A phenylalanine stands on a strand of the XkdN-like protein from the Terrabacteria group, beside a largely helical surface of aromatic, aliphatic and charged side chains. This surface is the site for a helical minibinder of 91 residues. All structures and binding effects described here are computed, and none has been measured.

Target sequence: MNLQEFLNANPVDNLTDEVAISPRFKDVDGNPLKFTIKAMTPAEFEDVRKRATRILKNKQVEFDSRKFNLSIAINNTVNPDFKDAESIKKLGVNTPEEYVQRVLLAGELTTLVQKINELSGFDVAMNELVEEVKN

Starting binder sequence: SRAEKNIEKVEEAVAIFKASEGEQREKTAKKLLNLMFMGLFVFLLEHAANNETLQKRTEDLAAKVELALEELDADTIEELEEEFVSIMKSV

In silico complex, binder last:
Amino acid sequence: MNLQEFLNANPVDNLTDEVAISPRFKDVDGNPLKFTIKAMTPAEFEDVRKRATRILKNKQVEFDSRKFNLSIAINNTVNPDFKDAESIKKLGVNTPEEYVQRVLLAGELTTLVQKINELSGFDVAMNELVEEVKN
Amino acid sequence: SRAEKNIEKVEEAVAIFKASEGEQREKTAKKLLNLMFMGLFVFLLEHAANNETLQKRTEDLAAKVELALEELDADTIEELEEEFVSIMKSV
Repeated sequence: MNLQEFLNANPVDNLTDEVAISPRFKDVDGNPLKFTIKAMTPAEFEDVRKRATRILKNKQVEFDSRKFNLSIAINNTVNPDFKDAESIKKLGVNTPEEYVQRVLLAGELTTLVQKINELSGFDVAMNELVEEVKN
Repeated sequence: SRAEKNIEKVEEAVAIFKASEGEQREKTAKKLLNLMFMGLFVFLLEHAANNETLQKRTEDLAAKVELALEELDADTIEELEEEFVSIMKSV
């Protein structure tokens, strides 16, 4: 199998991984309960970045890093499903963002986002941007 | 450290941007601004979570980088780089 055949069979929107986020998440036997995450495409990253940025009057701008991190976690966690309506209702909240904030500690959210970044190849992407600038 | 490596990457890209002209300059500016944003995002996760002043400072720069991306405003790049390096060196 050559590189072109690999790329055609393995688009990045199918890239997933199972990750342990915190020792809190264990089954009854003490085995880790892992999250299933997926990689962000470049278009998905750009969209989340734009949605977390507000351009106000007078060219004042605000970037909401909490909204950015929550969006990444919600959009790129396959299991658990943070958008599951039954789960959201059971905790008496109204949004996926409220649900995440009720079920994850701050450090757990940070770790989850870091794992999604690693799977998304951020270090490789930064090196590629440097090389692209040289061209 | 990752912050030091990101400084080096951005400084190298800025040098190439300064040497570029015409259509290539705009393409280089967009790539450079994306590189800055990615570096700021990683920095927010690794260093700013428990430092409200640093978080705000980094968020402010991230917002300015996004504005520059939306407008393709290459004229601000040197100013953005100066603050990027200052933030990265602060840890």

The binder's first helix lies along the target's C-terminal helix, its second crosses the middle of the site, and its third runs beside the strand bearing target Phe63. Every swap is in the binder, and each mutant is built on and compared with the incumbent, the best design so far.

## Mutant 1: L45R, A62I, E71D

These swaps give a large predicted loss. In the incumbent, binder Leu45 rests against target Val113 and Gln114, binder Ala62 meets target Phe63, and binder Glu71 pairs with target Lys59. The mutant cannot be placed reliably, so its contacts are unknown. A charge on a partly nonpolar patch, added bulk and a shortened acid are all possible causes.

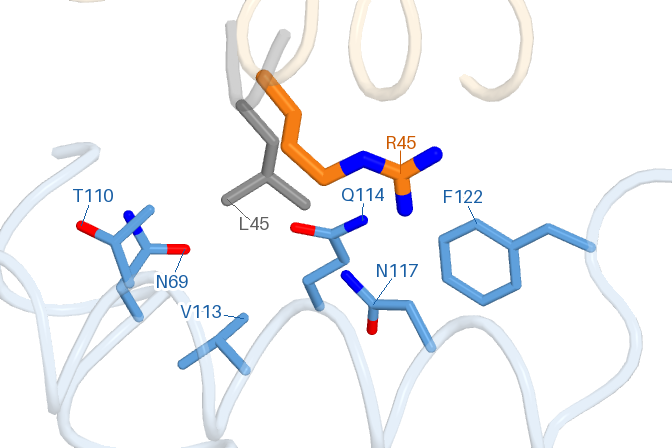
L45R is shown near target Val113 and Gln114, with the old side chain gray, the new one orange and target residues blue. These views use one predicted model apiece and draw its polar contacts as dashes; only those that persist from model to model count as bonds in the text.

## Mutant 2: A13V, F37E, L69Q

This mutant ranks lower. Phe37, on the binder's second helix, nestles among target Phe45, Arg49, Phe63 and Phe68, whereas glutamate only grazes Arg49. Binder Val13 adds contact with target Val130, and binder position 69 is peripheral in either form. Breaking up the aromatic cluster is the likeliest cost.

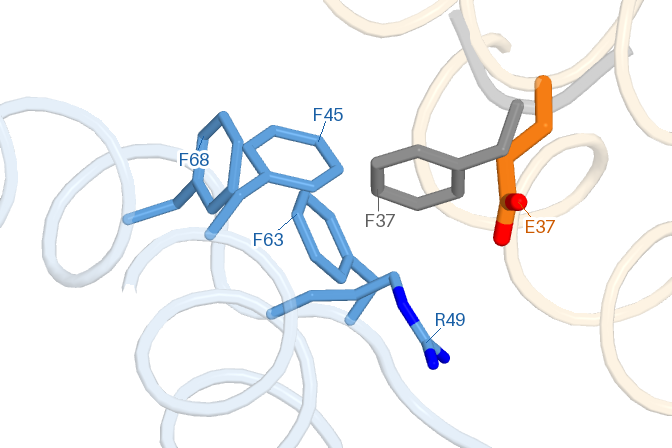
F37E is shown with target Phe45, Arg49, Phe63 and Phe68.

## Mutant 3: K9R, K31Q, K64E

The ranking is essentially unchanged, and the incumbent stays. Binder Arg9 keeps the lysine's hydrogen bond to target Asn127 and forms a salt bridge with target Asp123, but binder Arg2 loses its own bridge to that aspartate. Binder Gln31 covers the same surface as the lysine, and binder position 64 remains marginal. The interactions seem mostly redistributed.

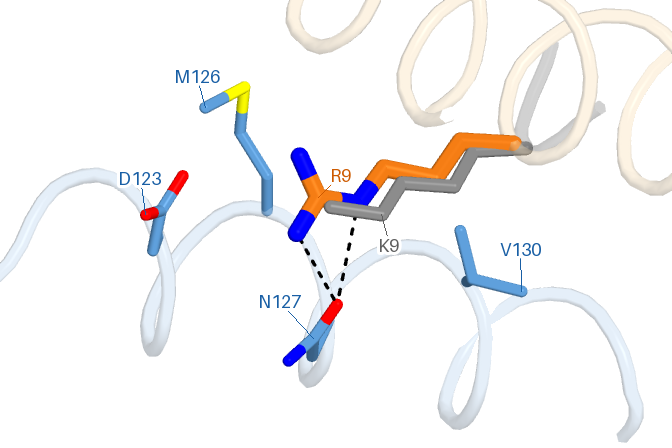
K9R is shown with target Asp123, Met126, Asn127 and Val130.

## Mutant 4: K9F, I16Q, E71Y

The combination is computed to be unfavorable. Binder Phe9 still touches target Val130 but cannot hydrogen-bond to Asn127. Binder Tyr71 trades the salt bridge with target Lys59 for packing on Ile55, while binder Gln16 keeps the isoleucine's neighbors. The new rings probably fail to repay the lost polar interactions.

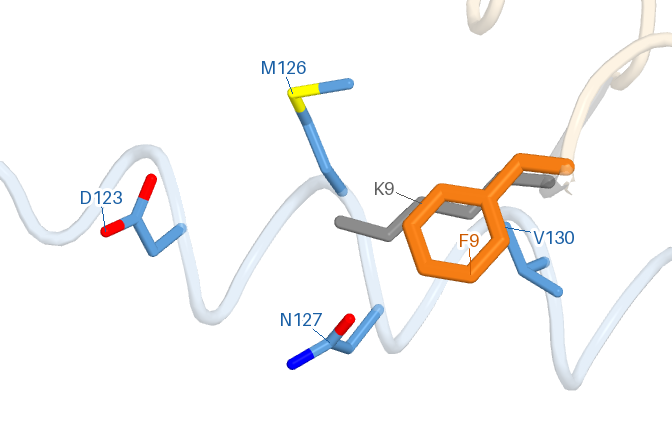
K9F is shown with target Asp123, Met126, Asn127 and Val130.

## Mutant 5: E46D, E59T, K64M

This mutant ranks far worse. Glu59, on the binder's third helix, hydrogen-bonds to both the backbone and side chain of target Ser65. Threonine loses these bonds and leans on target Phe63. Binder positions 46 and 64 hardly engage the target, which makes the lost serine bonds the leading suspect.

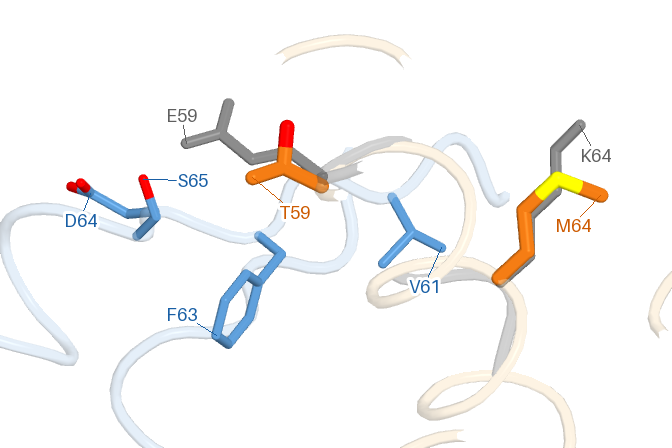
E59T and K64M are shown with target Val61, Phe63, Asp64 and Ser65.

## Mutant 6: L35F, F37L

A large predicted loss follows. Binder Leu37 reaches target Arg49 but none of the surrounding phenylalanines, suggesting that hydrophobicity cannot substitute for the ring's size and shape. Binder Phe35 keeps target Met126 but loses Val130, and contacts along the binder's first helix shift. Either swap could be responsible.

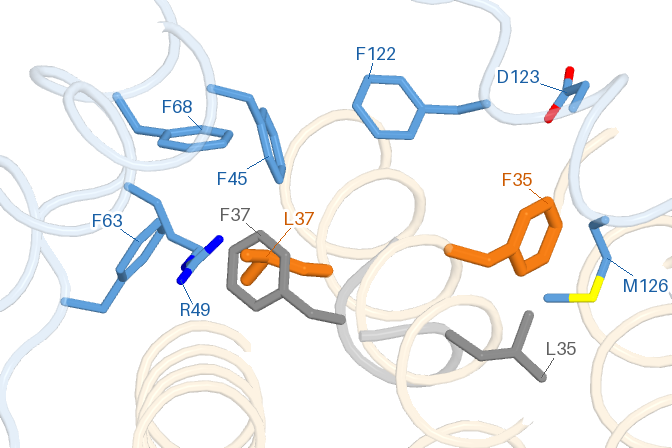
F37L and L35F are shown with target Phe45, Arg49, Phe63, Phe68 and Met126.

## Mutant 7: E12M, F41Q, E66Y

The mutant ranks about level with the incumbent and is not kept. Binder Phe41 occupies a pocket of target Phe45, Phe68, Ile72, Val113, Asn117 and Phe122, while glutamine retains only Phe68. Binder Met12 and Tyr66 give up salt bridges to target Lys134 and Arg49, respectively, although the tyrosine gains target Ile55. The contacts do not explain why so much is lost at no apparent cost.

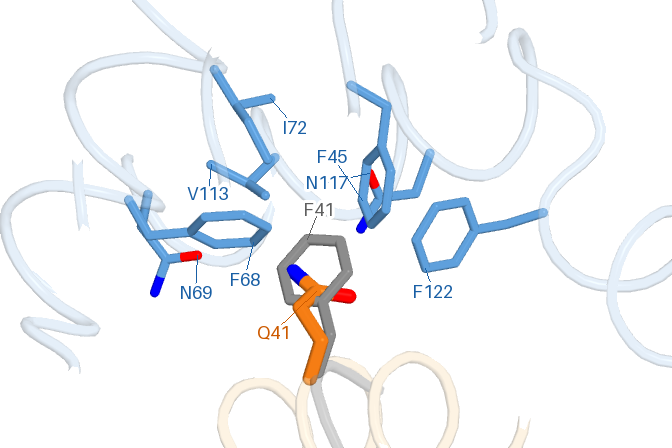
F41Q is shown with target Phe45, Phe68, Ile72, Val113 and Phe122.

## Mutant 8: L35F, E66D, E70P

These changes are computed to be strongly unfavorable. No dependable arrangement of the complex emerges, so any explanation is tentative. Proline may disrupt the binder's third helix where Glu70 touched target Ile55, and aspartate may be too short for binder Glu66's bridge to target Arg49. L35F also recurs, again with other swaps.

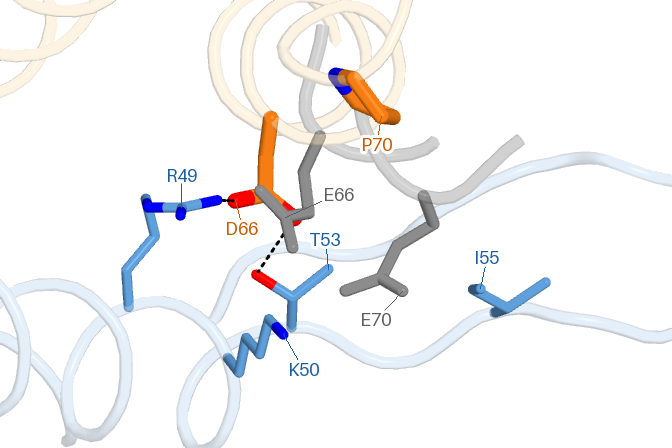
E66D and E70P are shown with target Arg49, Lys50, Thr53 and Ile55.

## Mutant 9: L45F, A63P

The pair ranks far lower. Binder Phe45 meets target Asn69 in place of Val113 and Gln114, and nearby binder Phe41 loses part of its pocket. Binder Ala63 lay against target Val61, Glu62 and Phe63, but proline keeps only Val61. Crowding near the pocket and a distorted third helix are both plausible.

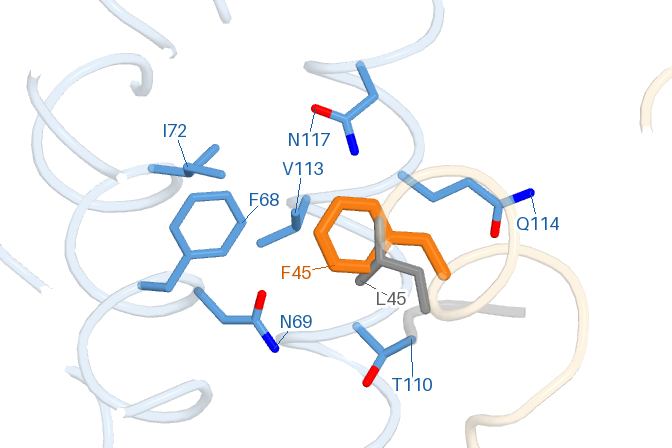
L45F is shown with target Asn69, Ile72, Val113 and Gln114.

## Mutant 10: I16L, A63T

The result is a large predicted loss. Binder Leu16 preserves the contacts with target Val133 and Lys134, and binder Thr63 even gains a hydrogen bond to the backbone of target Phe63. The contacts offer no clear cause, though a branched side chain may fit poorly where helix meets strand.

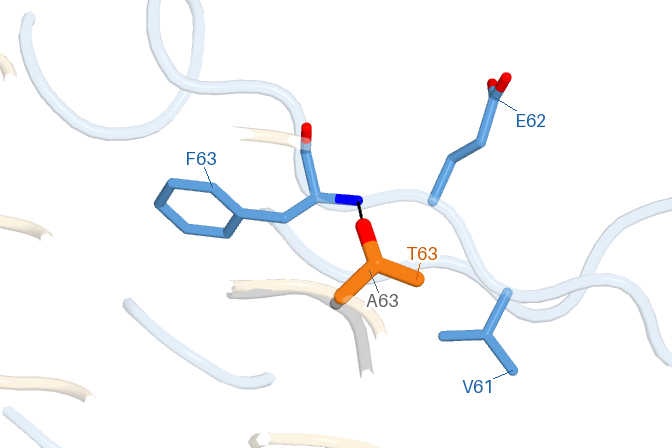
A63T is shown with target Val61, Glu62 and Phe63.

## Mutant 11: Q24T, E59I

This mutant ranks much worse. Binder Ile59 packs against target Phe63 and Ser65 but cannot hydrogen-bond through its side chain, and binder Gln55 also loses its bond to that serine. Binder Thr24 drops the glutamine's bond to the backbone of target Asn135. As in mutant 5, the serine's hydrogen bonds appear hard to replace with packing.

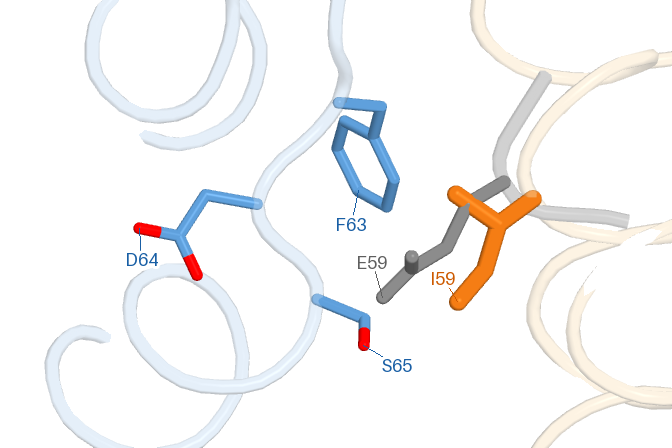
E59I is shown with target Phe63, Asp64 and Ser65.

## Mutant 12: K9M, F37Q, A62V

The predicted loss is large. Binder Gln37 makes no lasting target contact, and binder Asn34 loses its hydrogen bond to target Arg49. Binder Met9 gives up the bond to target Asn127, while binder Val62 still touches target Phe63. Every replacement of binder Phe37 has now accompanied a loss, though never as a lone swap.

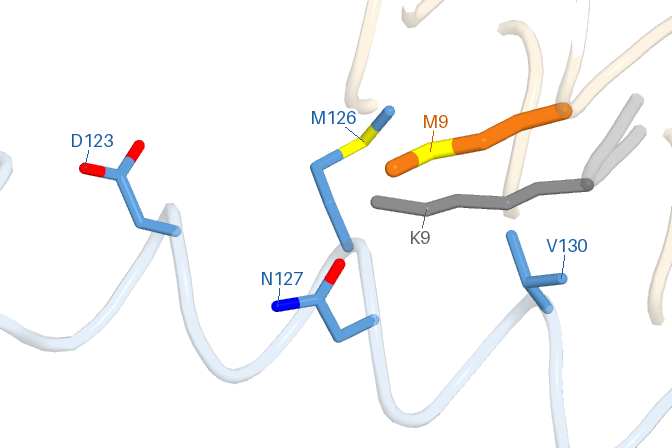
K9M is shown with target Asp123, Met126, Asn127 and Val130.

## Mutant 13: F41W, E70S

This pair brings a predicted gain and becomes the incumbent. Binder Trp41 keeps the phenylalanine's pocket contacts and adds a hydrogen bond to target Asn69, while binder Ser70 lets go of target Ile55. The indole, a broad ring with a hydrogen-bond donor, suits a nonpolar pocket with a polar edge. It is the likelier source of the gain, although mutant 7 cautions against judging this position by packing alone.

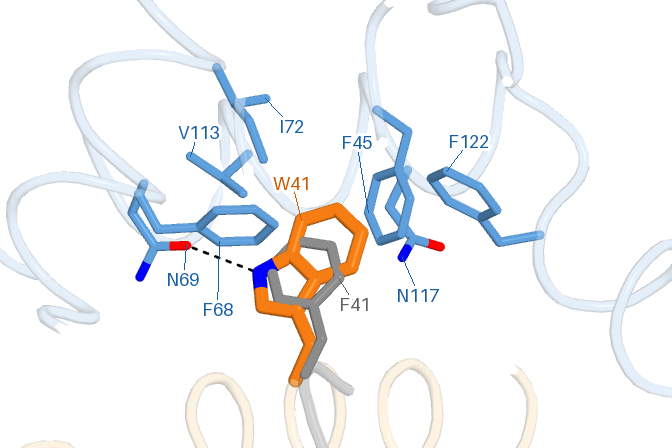
F41W is shown with target Phe45, Phe68, Asn69, Ile72 and Phe122.

## Mutant 14: A13V, A63G, L67K

The mutant ranks higher, and all three swaps are carried forward. Binder Val13 spans target Val130 and Val133, where alanine reached only Val133. Binder Gly63 just brushes the target strand, and binder Lys67 packs on target Lys59 and Val61 as leucine did. Given the losses with proline and threonine, glycine may let the helix sit more comfortably. Valine may also help, despite its presence in lower-ranked mutant 2.

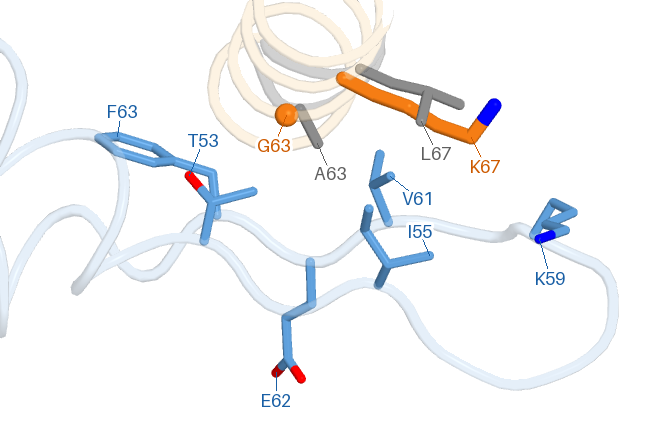
A63G and L67K are shown with target Lys59, Val61, Glu62 and Phe63.

## Mutant 15: R2Y, N34Q, E59K

These swaps are computed to be highly unfavorable. Binder Lys59 removes a like-charge pairing with target Asp64, yet forfeits the hydrogen bonds to Ser65. Binder Gln34 loses the asparagine's bond to target Arg49, and binder Tyr2 makes no stable contact. An acceptor for the serine seems to matter more than complementing the nearby charge.

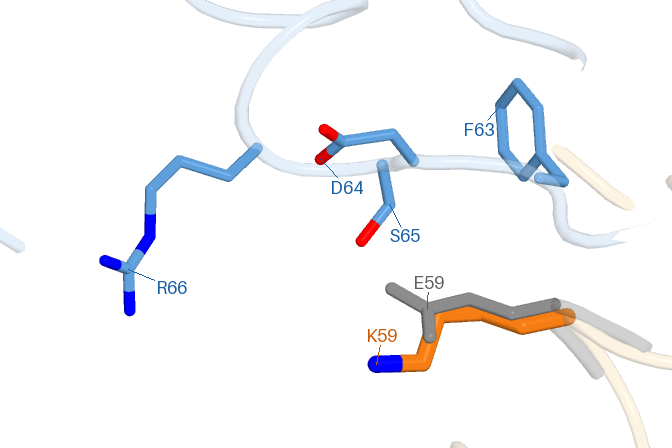
E59K is shown with target Phe63, Asp64, Ser65 and Arg66.

## Mutant 16: T28S, E59D, I87L

This mutant ranks better and replaces the incumbent. Binder Asp59 keeps the hydrogen bonds to target Ser65 and adds packing on Phe63, despite remaining near Asp64. Binder Ser28 eases away from target Val133, and binder Leu87 lies outside the interface. Elsewhere, binder Arg2 gains a hydrogen bond to target Asn117, as does binder Lys67 to the backbone of target Lys59. The shorter acid may permit a closer fit, but its contribution is not isolated.

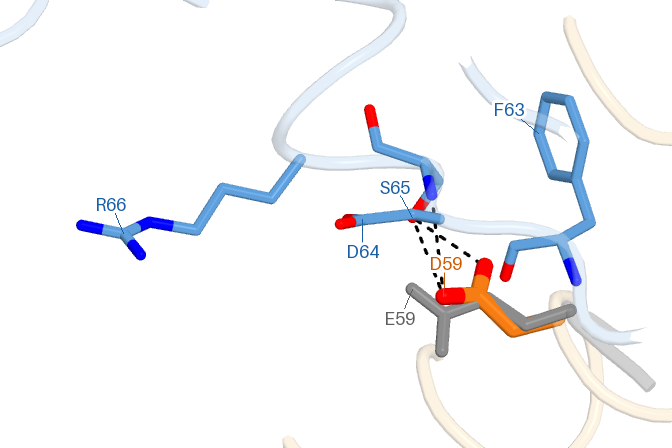
E59D is shown with target Phe63, Asp64, Ser65 and Arg66.

## Mutant 17: E12H, I16V, L35V

The outcome is a predicted loss, so the incumbent stands. Binder His12 lacks glutamate's salt bridge to target Lys134, and binder Val16 keeps the same neighbors. Binder Val35 adds target Leu129 and Val130, but valine favors helices less than leucine does. That or the lost bridge could contribute, though mutant 7 shed the same bridge without a net loss.

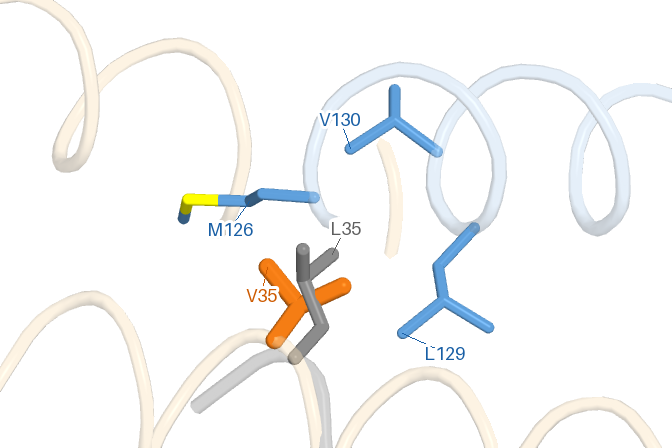
L35V is shown with target Met126, Leu129 and Val130.

## What the target wants

The best design is mutant 16, which ranks far above the start and has a confidently predicted interface. It carries A13V, T28S, F41W, E59D, A63G, L67K, E70S and I87L.

Final binder sequence: SRAEKNIEKVEEVVAIFKASEGEQREKSAKKLLNLMFMGLWVFLLEHAANNETLQKRTDDLAGKVEKALSELDADTIEELEEEFVSLMKSV

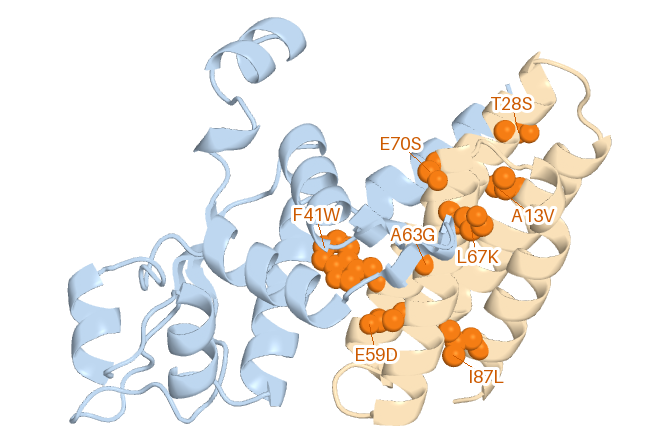
The final complex is shown with the target pale blue, the binder pale orange and side chains that differ from the start as orange spheres.

The predictions favor an aromatic center on the binder's second helix: Phe37 among target Phe45, Arg49, Phe63 and Phe68, and Trp41 filling the adjacent pocket and bonding to target Asn69. Leucines at binder positions 35 and 45 flank this center. On the third helix, they favor a carboxylate at position 59 for target Ser65 and small residues at 62 and 63 against the strand. On the first helix, they favor a long hydrogen-bond donor at position 9 for target Asn127, with aliphatic residues at 13 and 16 along target Val130 and Val133.

Lower rankings accompany removing the ring at binder position 37, losing the acid at 59, enlarging 35, 45, 62 or 63, and placing proline in the third helix. Because swaps always come in groups, these preferences are inferences, best supported where different replacements at one position agree.